# Reading a minibinder interface with a colicin immunity domain

The target is a colicin immunity domain-containing protein from Luteimonas: MSRELEEYIDLIDEYLSSSIDSSHFCNRFIAKFKLAAELPEHEFSILDQLFSDADCFTEDQGLIASNPELYINADQLKERAAEALAALVKEAG

The starting design is a 93-residue minibinder: GNVKFYRAERERILPGGVLVKATVSVLDTGKAYIIVPRLDPKKSSRMRVIVPLDNLDDLRIEAPNYTPEMDEAIKVAIEIAKEVAEESKKEQQ

Modelled complex:
């Protein structure tokens, strides 16, 4: 398992264990993924999807109410992060 | 191997007023990953198009269900991917 992959897994684990909240996770994850230099394509594919999920996250209830199909809430984001973690761990194993 | 990638976001309005907000990643292999979260006006769903830009016949679609509206969105996704690919070349200079 590469060091970079371990860093993504650790960040997702922090979020899933509630050590950081959804906004903190999104900010750190988005910033980290934008700076990524290289990844195996299968890891890129998983993380690219999670990046899209993080971009759609909002805590603004007005945005969610008026556009429930554009945005996802914290519960949905946790589901997406858990799916990404499971996929990343399966690839590493 | 590892891939390097360039990400961008683009918006388009399709016939019928359907907003397409695409998240695009162009890989240094010449392949593009495009996520389009608004393709079915009745359902909040996402579609991902994976396309080798030098061989468009090899494109793949990751979507829960096919609808005729996806044909136009796929064409738009390919156009956006070509735009982002050109942008990524300028960033390397």

The site is mostly helical. Target residues F33, F44 and F51 offer aromatic surface among acidic side chains, including E41, D48, D53 and D55, and a target loop runs from A36 to P40. The binder meets this surface with its N-terminal loop and four strands.

All structures and outcomes here are computed rather than measured, so each statement about binding is a prediction from a modeled interface. Edits always name binder residues, and each variant is built on and compared with the baseline, the best design so far.

## The binder's loops and the surface around target F44

V3L+K4Y, in the N-terminal loop, is predicted to weaken binding sharply. In the baseline, binder V3 forms a backbone hydrogen bond with target L39 and rests against target E41, while binder K4 lies against target E38. The variant cannot be placed reliably on the target. Extra bulk or the loss of a positive charge near an acid could be responsible, but the edits are not separated.

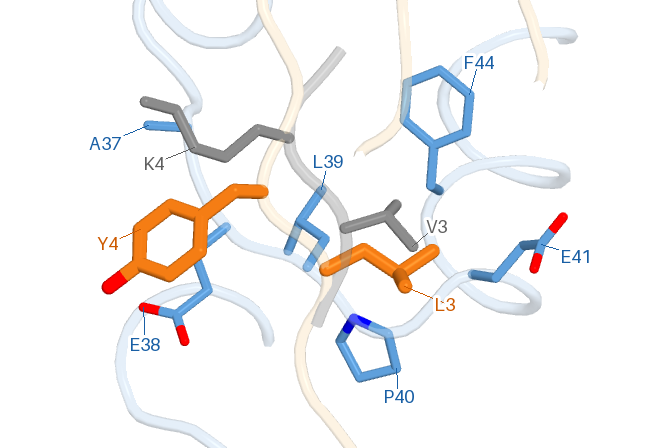
V3L+K4Y beside target E38, L39, P40 and E41, with old side chains in gray, new ones in orange and target residues in blue. The close-ups each come from a single predicted structure, whose polar contacts are dashed; the text follows the consensus of the predictions, so the two can differ.

L59K is predicted to diminish binding. Neither leucine nor lysine at this loop position keeps in contact with the target, and binder R48 even gains a hydrogen bond to target Q49. The contacts do not explain the loss.

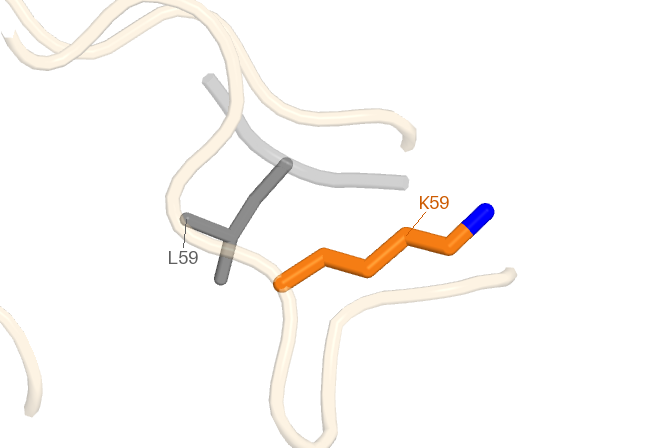
L59K, with no target residue near enough to draw.

For L27I, on strand 2, the predicted effect is strongly deleterious. Binder L27 sits against target E41 and F44, whereas the isoleucine variant has no dependable docking arrangement. Isoleucine is similarly hydrophobic but branches closer to the backbone, a difference that this particular baseline may accommodate poorly.

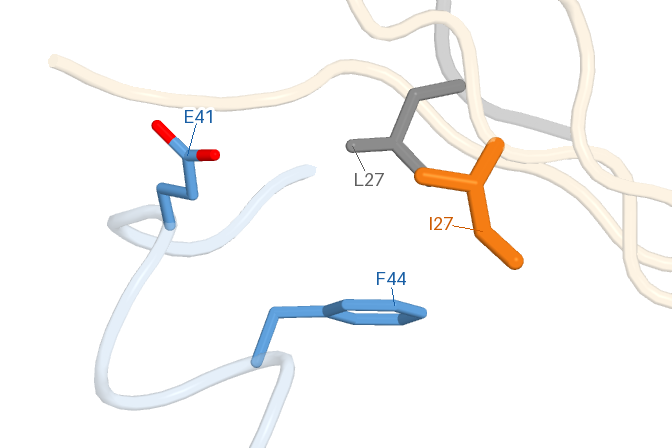
L27I next to target E41 and F44.

V3F+F5M is predicted to diminish binding greatly. Binder F5, on strand 1, originally touches target A36, L39 and F44, close to where binder V3 pairs with the target backbone. With position 3 enlarged and the ring at position 5 replaced by a flexible chain, the binder's placement becomes uncertain. Either edit could disturb the fit along the target loop.

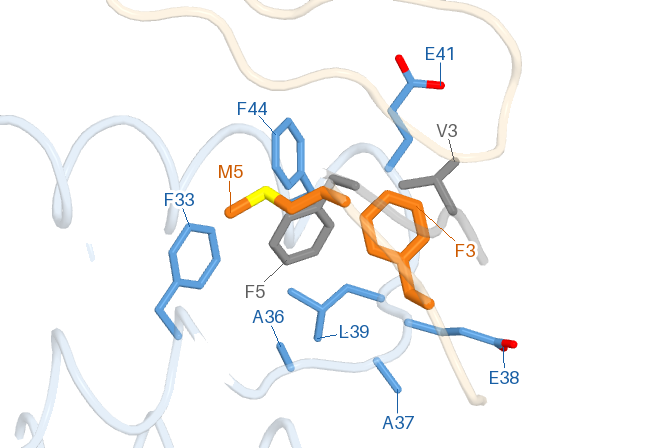
V3F+F5M with target A36, L39, E41 and F44.

Y33K, on strand 3, is predicted to weaken binding severely. Binder Y33 hydrogen-bonds to target E41 and lays its ring against target F44, and no convincing complex emerges with lysine there. Although lysine could in principle pair with an acid, charge seems a poor substitute for that combination. The starting design remains the baseline.

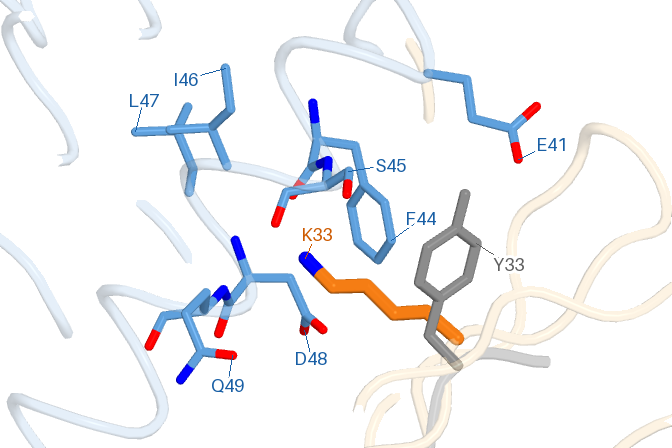
Y33K facing target E41, F44, S45 and D48.

## Strand 3 and the margins of the interface

I35Y+S44G is predicted to strengthen binding. On strand 3, binder Y35 keeps the isoleucine's contacts with target D48, Q49 and S52, and adds hydrogen bonds to D48 and the backbone of Q49. Binder loop position 44 only grazes the target, at E69 and L70 before and R80 after. Elsewhere, binder K4 gains a salt bridge to target E38, while a few contacts from binder N2, F5 and R7 drop away.

A ring tipped with a hydroxyl plausibly suits this polar stretch of helix, but glycine also frees the loop backbone, so neither edit can take sole credit. Both are carried into the new baseline.

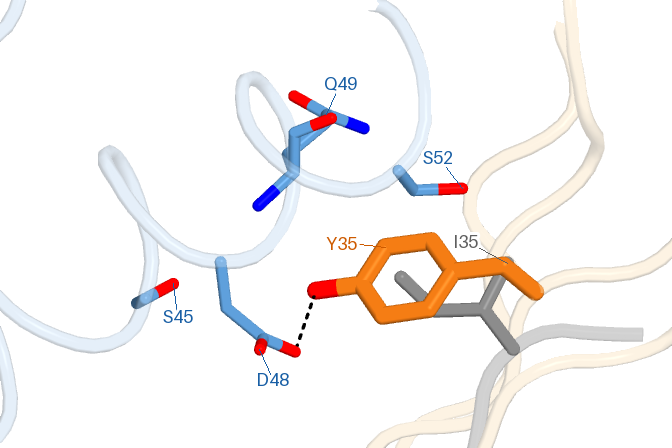
I35Y among target S45, D48, Q49 and S52.

P64K is predicted to be deleterious. This loop position has no lasting target contact in either form, yet the binder shifts. Salt bridges from binder K4 to target E38 and from binder R7 to target D48 disappear, while binder N2 and F5 gain hydrogen bonds to the target loop. Removing proline's backbone constraint may act indirectly, though the contacts give no clear cause.

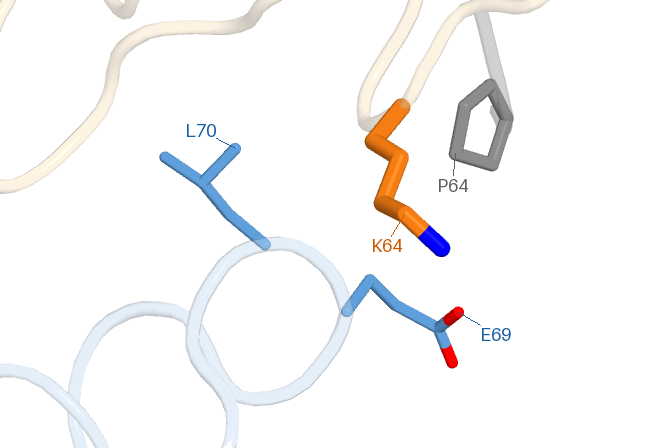
P64K with target E69 and L70.

Trimming the N-terminal loop side chain with V3A is predicted to be neutral. Alanine gives up the contact with target E41 but keeps the backbone hydrogen bond to target L39, which needs no particular side chain. The binder also shifts and trades contacts much as it does with P64K, so that trade alone is unlikely to explain the earlier loss. The baseline keeps V3.

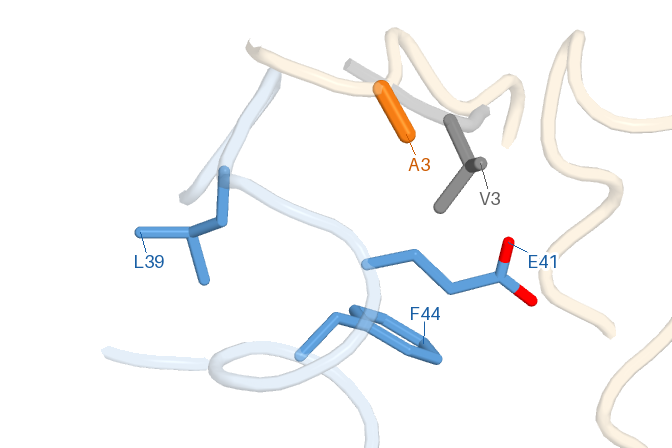
V3A beside target L39, E41 and F44.

L27I, now made on the baseline containing I35Y+S44G, is predicted to leave binding about unchanged. Isoleucine touches target E41 and F44 just as leucine does, and the N-terminus picks up contacts, including a backbone hydrogen bond from binder G1 to target E41. The edit is not kept, but its two outcomes show how much a substitution can depend on the rest of the design.

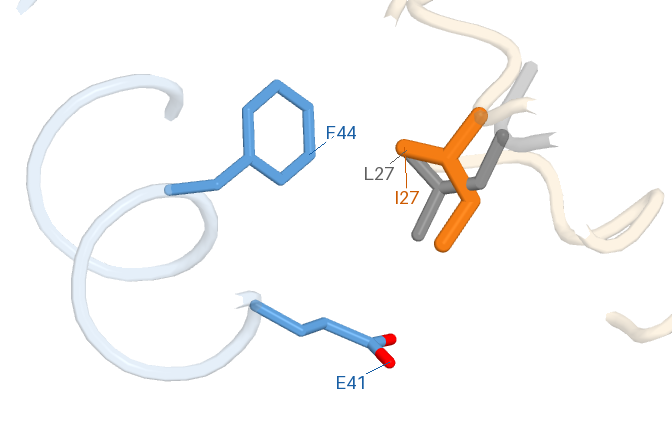
L27I against target E41 and F44.

With Y33M, binding is predicted to weaken drastically. The baseline tyrosine hydrogen-bonds to target E41 and covers target F44 and S45, while the variant finds no trustworthy placement. Methionine offers hydrophobic surface but, like lysine, lacks both the ring and the hydroxyl, which suggests a need more specific than greasiness.

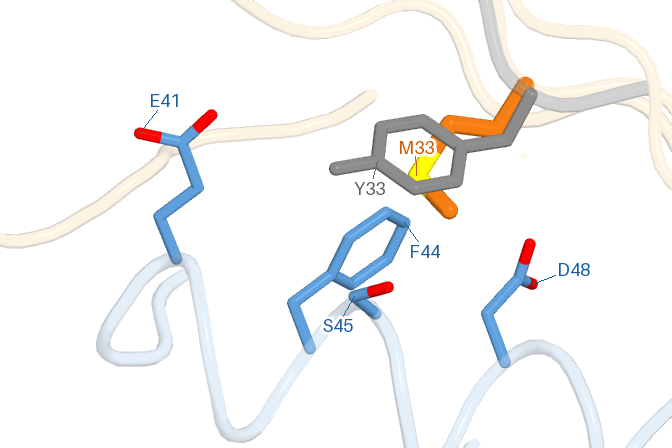
Y33M near target E41, F44, S45 and D48.

## Around target D55 and K34

P37K, on strand 3, is predicted to boost binding substantially. The proline rests against target E69 and L70. Lysine keeps the L70 contact and forms a salt bridge with target D55, probably because its long hydrocarbon stem can lie against leucine while its charged tip reaches the acid.

The whole binder also moves. Binder F5 gains a backbone hydrogen bond with target A37, and binder K4 and R7 lose their salt bridges to target E38 and D48. Similar changes accompany P64K and V3A without benefit, which points toward the lysine's own contact as the useful difference. P37K joins the baseline.

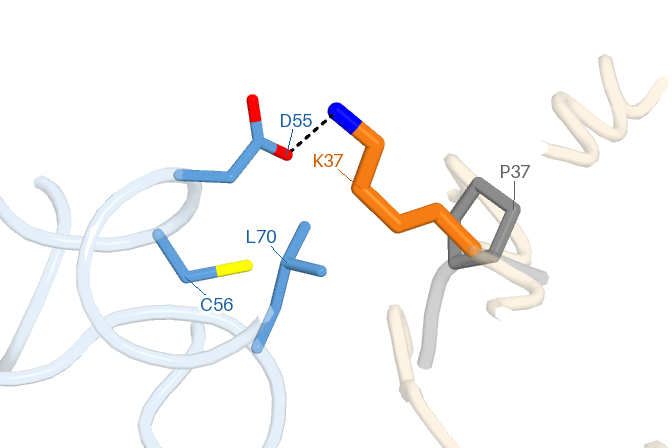
P37K with target D55, C56 and L70.

On strand 1, R7M+E9Q is predicted to diminish binding. In the current baseline, binder R7 hydrogen-bonds to the backbone of target F33, K34 and A36, and binder E9 forms a salt bridge with target K34. Methionine substitutes nonpolar contact with target F33, K34 and F51, while glutamine only brushes target K34 and D55. Binder Y35 also loses its hydrogen bond to target D55. The added packing apparently does not repay the lost polar interactions, though each edit's share is unknown.

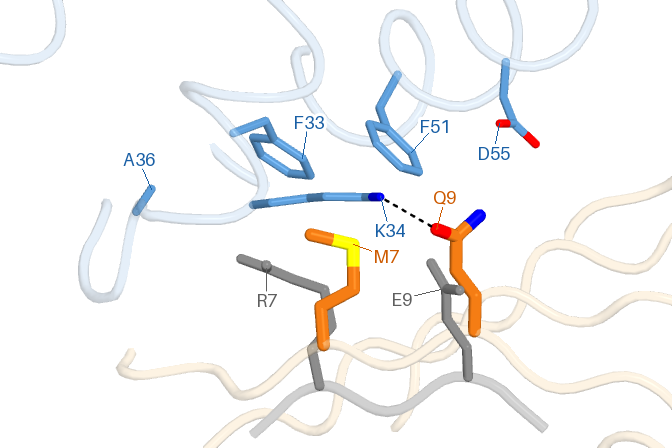
R7M+E9Q among target F33, K34, A36, F51 and D55.

V3Y+Y35W is predicted to weaken binding. Tyrosine at binder position 3 preserves the valine's contacts, so the more visible change is at 35. Since P37K, binder Y35 lies against target F51, S52 and D55, hydrogen-bonding to D55 and the S52 backbone. Tryptophan instead bonds to target D48 and touches Q49 and S52, and binder E9 ends up near the like-charged target D55. The larger ring may fit less well, although a cost from V3Y cannot be excluded.

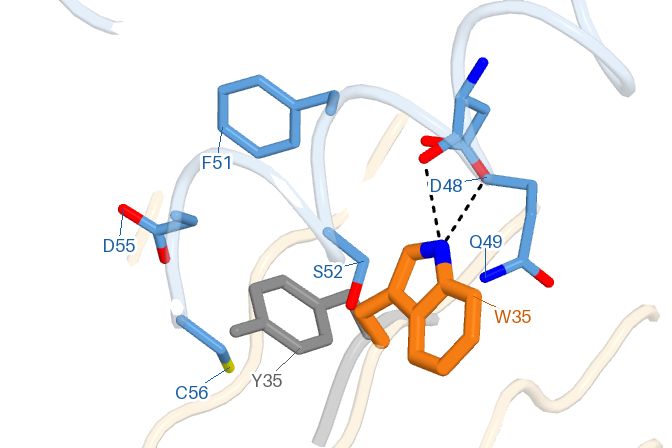
Y35W beside target D48, Q49, F51, S52 and D55.

P64K, repeated on the baseline that carries K37, is predicted to be neutral. The proline makes only glancing contact with target E69, the lysine has no steady partner, and binder R48 gains a hydrogen bond to target Q49. Added positive charge seems to offer little without a well-placed partner, even against an acidic target. The edit is not carried forward.

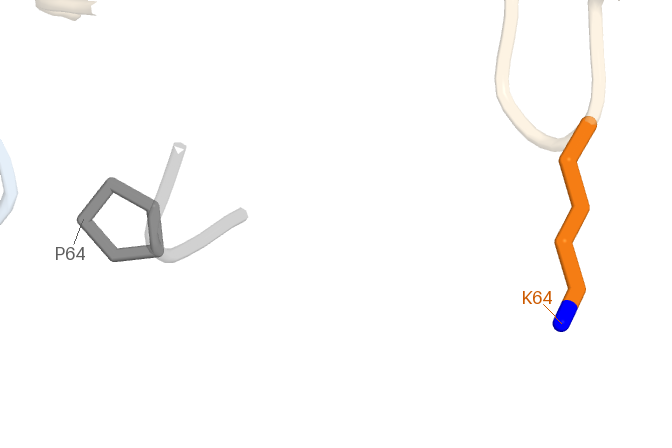
P64K, with no target residue within drawing range.

The predicted effect of K37A is deleterious. Alanine cannot form the salt bridge to target D55 and scarcely reaches target L70. Binder K21 pairs with D55 instead, but binder E9 also comes near that acid, and binder R7 loses hydrogen bonds to the target backbone. Since alanine and lysine both replace the original proline, this comparison suggests that the lysine side chain itself contributes. K37 stays.

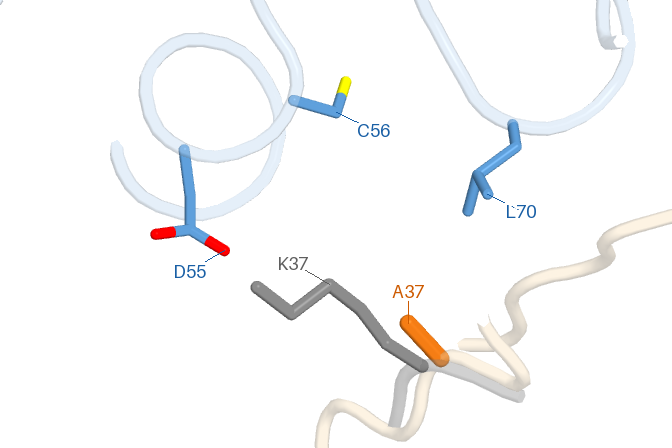
K37A facing target D55, C56 and L70.

## The aromatic side chains of the binder's sheet

F5S+Y35F is predicted to make little difference to binding. Binder F5 lies along target A36 through L39 and against F44, whereas serine barely reaches that surface. Binder F35 loses the tyrosine's hydrogen bonds but still covers target F51, S52 and D55, and adds C56. New packing by binder R7 and T23 may compensate. Neither the ring at position 5 nor the hydroxyl at 35 appears indispensable in this combination, but the edits could have offsetting effects. The baseline is unchanged.

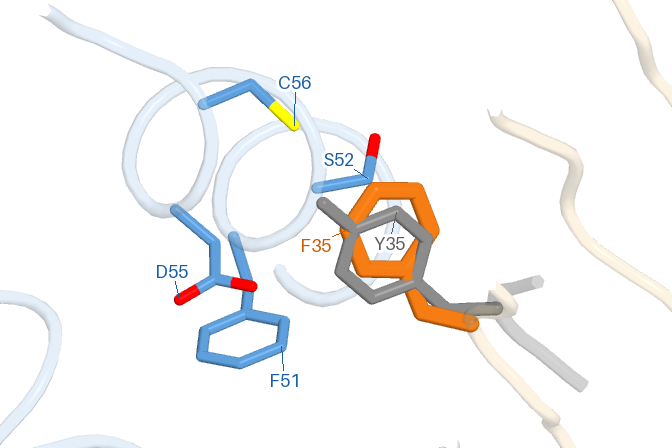
Y35F against target F51, S52, D55 and C56.

F5H+L27E is predicted to be strongly deleterious. Histidine keeps the backbone hydrogen bond with target A37 and the contact with target F44, but loses packing along the loop. Glutamate at binder position 27 gives up target F44 and puts a negative charge beside target E41. Repulsion and lost hydrophobic cover make a plausible explanation, although L27E is not tested alone.

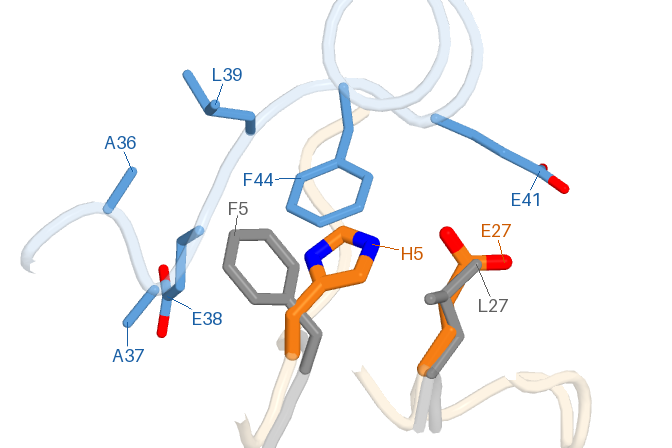
F5H+L27E with target A36 through L39, E41 and F44.

For F5A+Y33W, binding is predicted to diminish markedly. Alanine retains only the contact with target F44. Tryptophan still covers target F44 and S45 but lacks the hydrogen bond to target E41. The result fits the other losses at binder position 33 and hints that a ring alone is insufficient, though the reduced contact at position 5 may also contribute. Neither edit is kept.

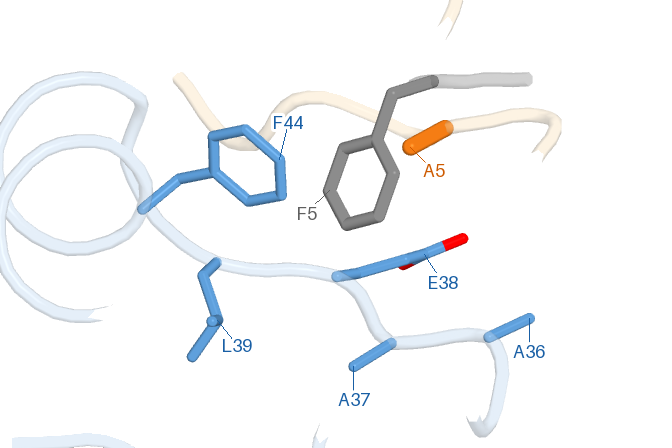
F5A beside target A36 through L39 and F44.

## The whole interface

The best design carries I35Y+P37K+S44G and is predicted to bind much more strongly than the start: GNVKFYRAERERILPGGVLVKATVSVLDTGKAYIYVKRLDPKKGSRMRVIVPLDNLDDLRIEAPNYTPEMDEAIKVAIEIAKEVAEESKKEQQ

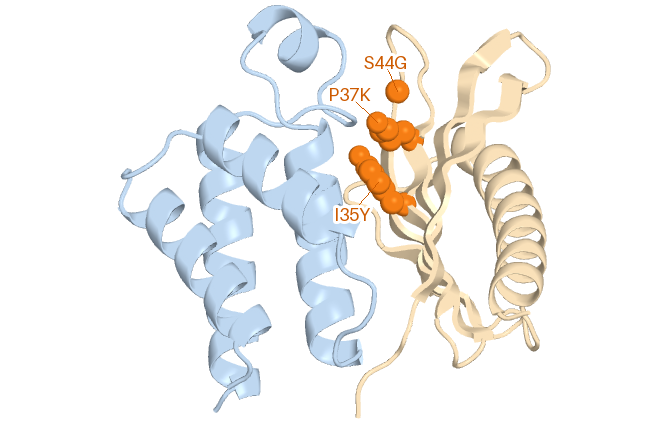
The final complex, with the target in pale blue, the binder in pale orange and side chains that differ from the start as orange spheres.

The predictions favor a binder that covers the target's aromatic surface and supplies well-placed partners for the surrounding acids. At target E41 and F44, they favor tyrosine at binder position 33 and an aliphatic side chain at 27, where leucine is safer than isoleucine. Around target F51, S52 and D55, they favor lysine at binder position 37, the best-supported single gain, and a tyrosine-sized ring at 35, for which the evidence comes only from paired edits.

Arginine at binder position 7 and glutamate at 9 are favored as a pair, engaging the target backbone and target K34. The final model also has salt bridges from binder K31, R46 and R48 to target E41, D53 and D48, respectively, and a backbone hydrogen bond from binder G44 to target N67, though none is tested separately. Binder positions 3 and 5 pair with the target loop through their backbones and tolerate smaller side chains in some settings.

The predictions argue against replacing binder Y33, placing an acid beside target E41, or removing the charged tip of binder K37. Every variant with added bulk at binder position 3, or with tryptophan at 35, also fares worse, always alongside another edit. Lysines added to loops away from the target bring no predicted benefit: positive charge is favored where it can reach a particular acid while preserving the packing around it.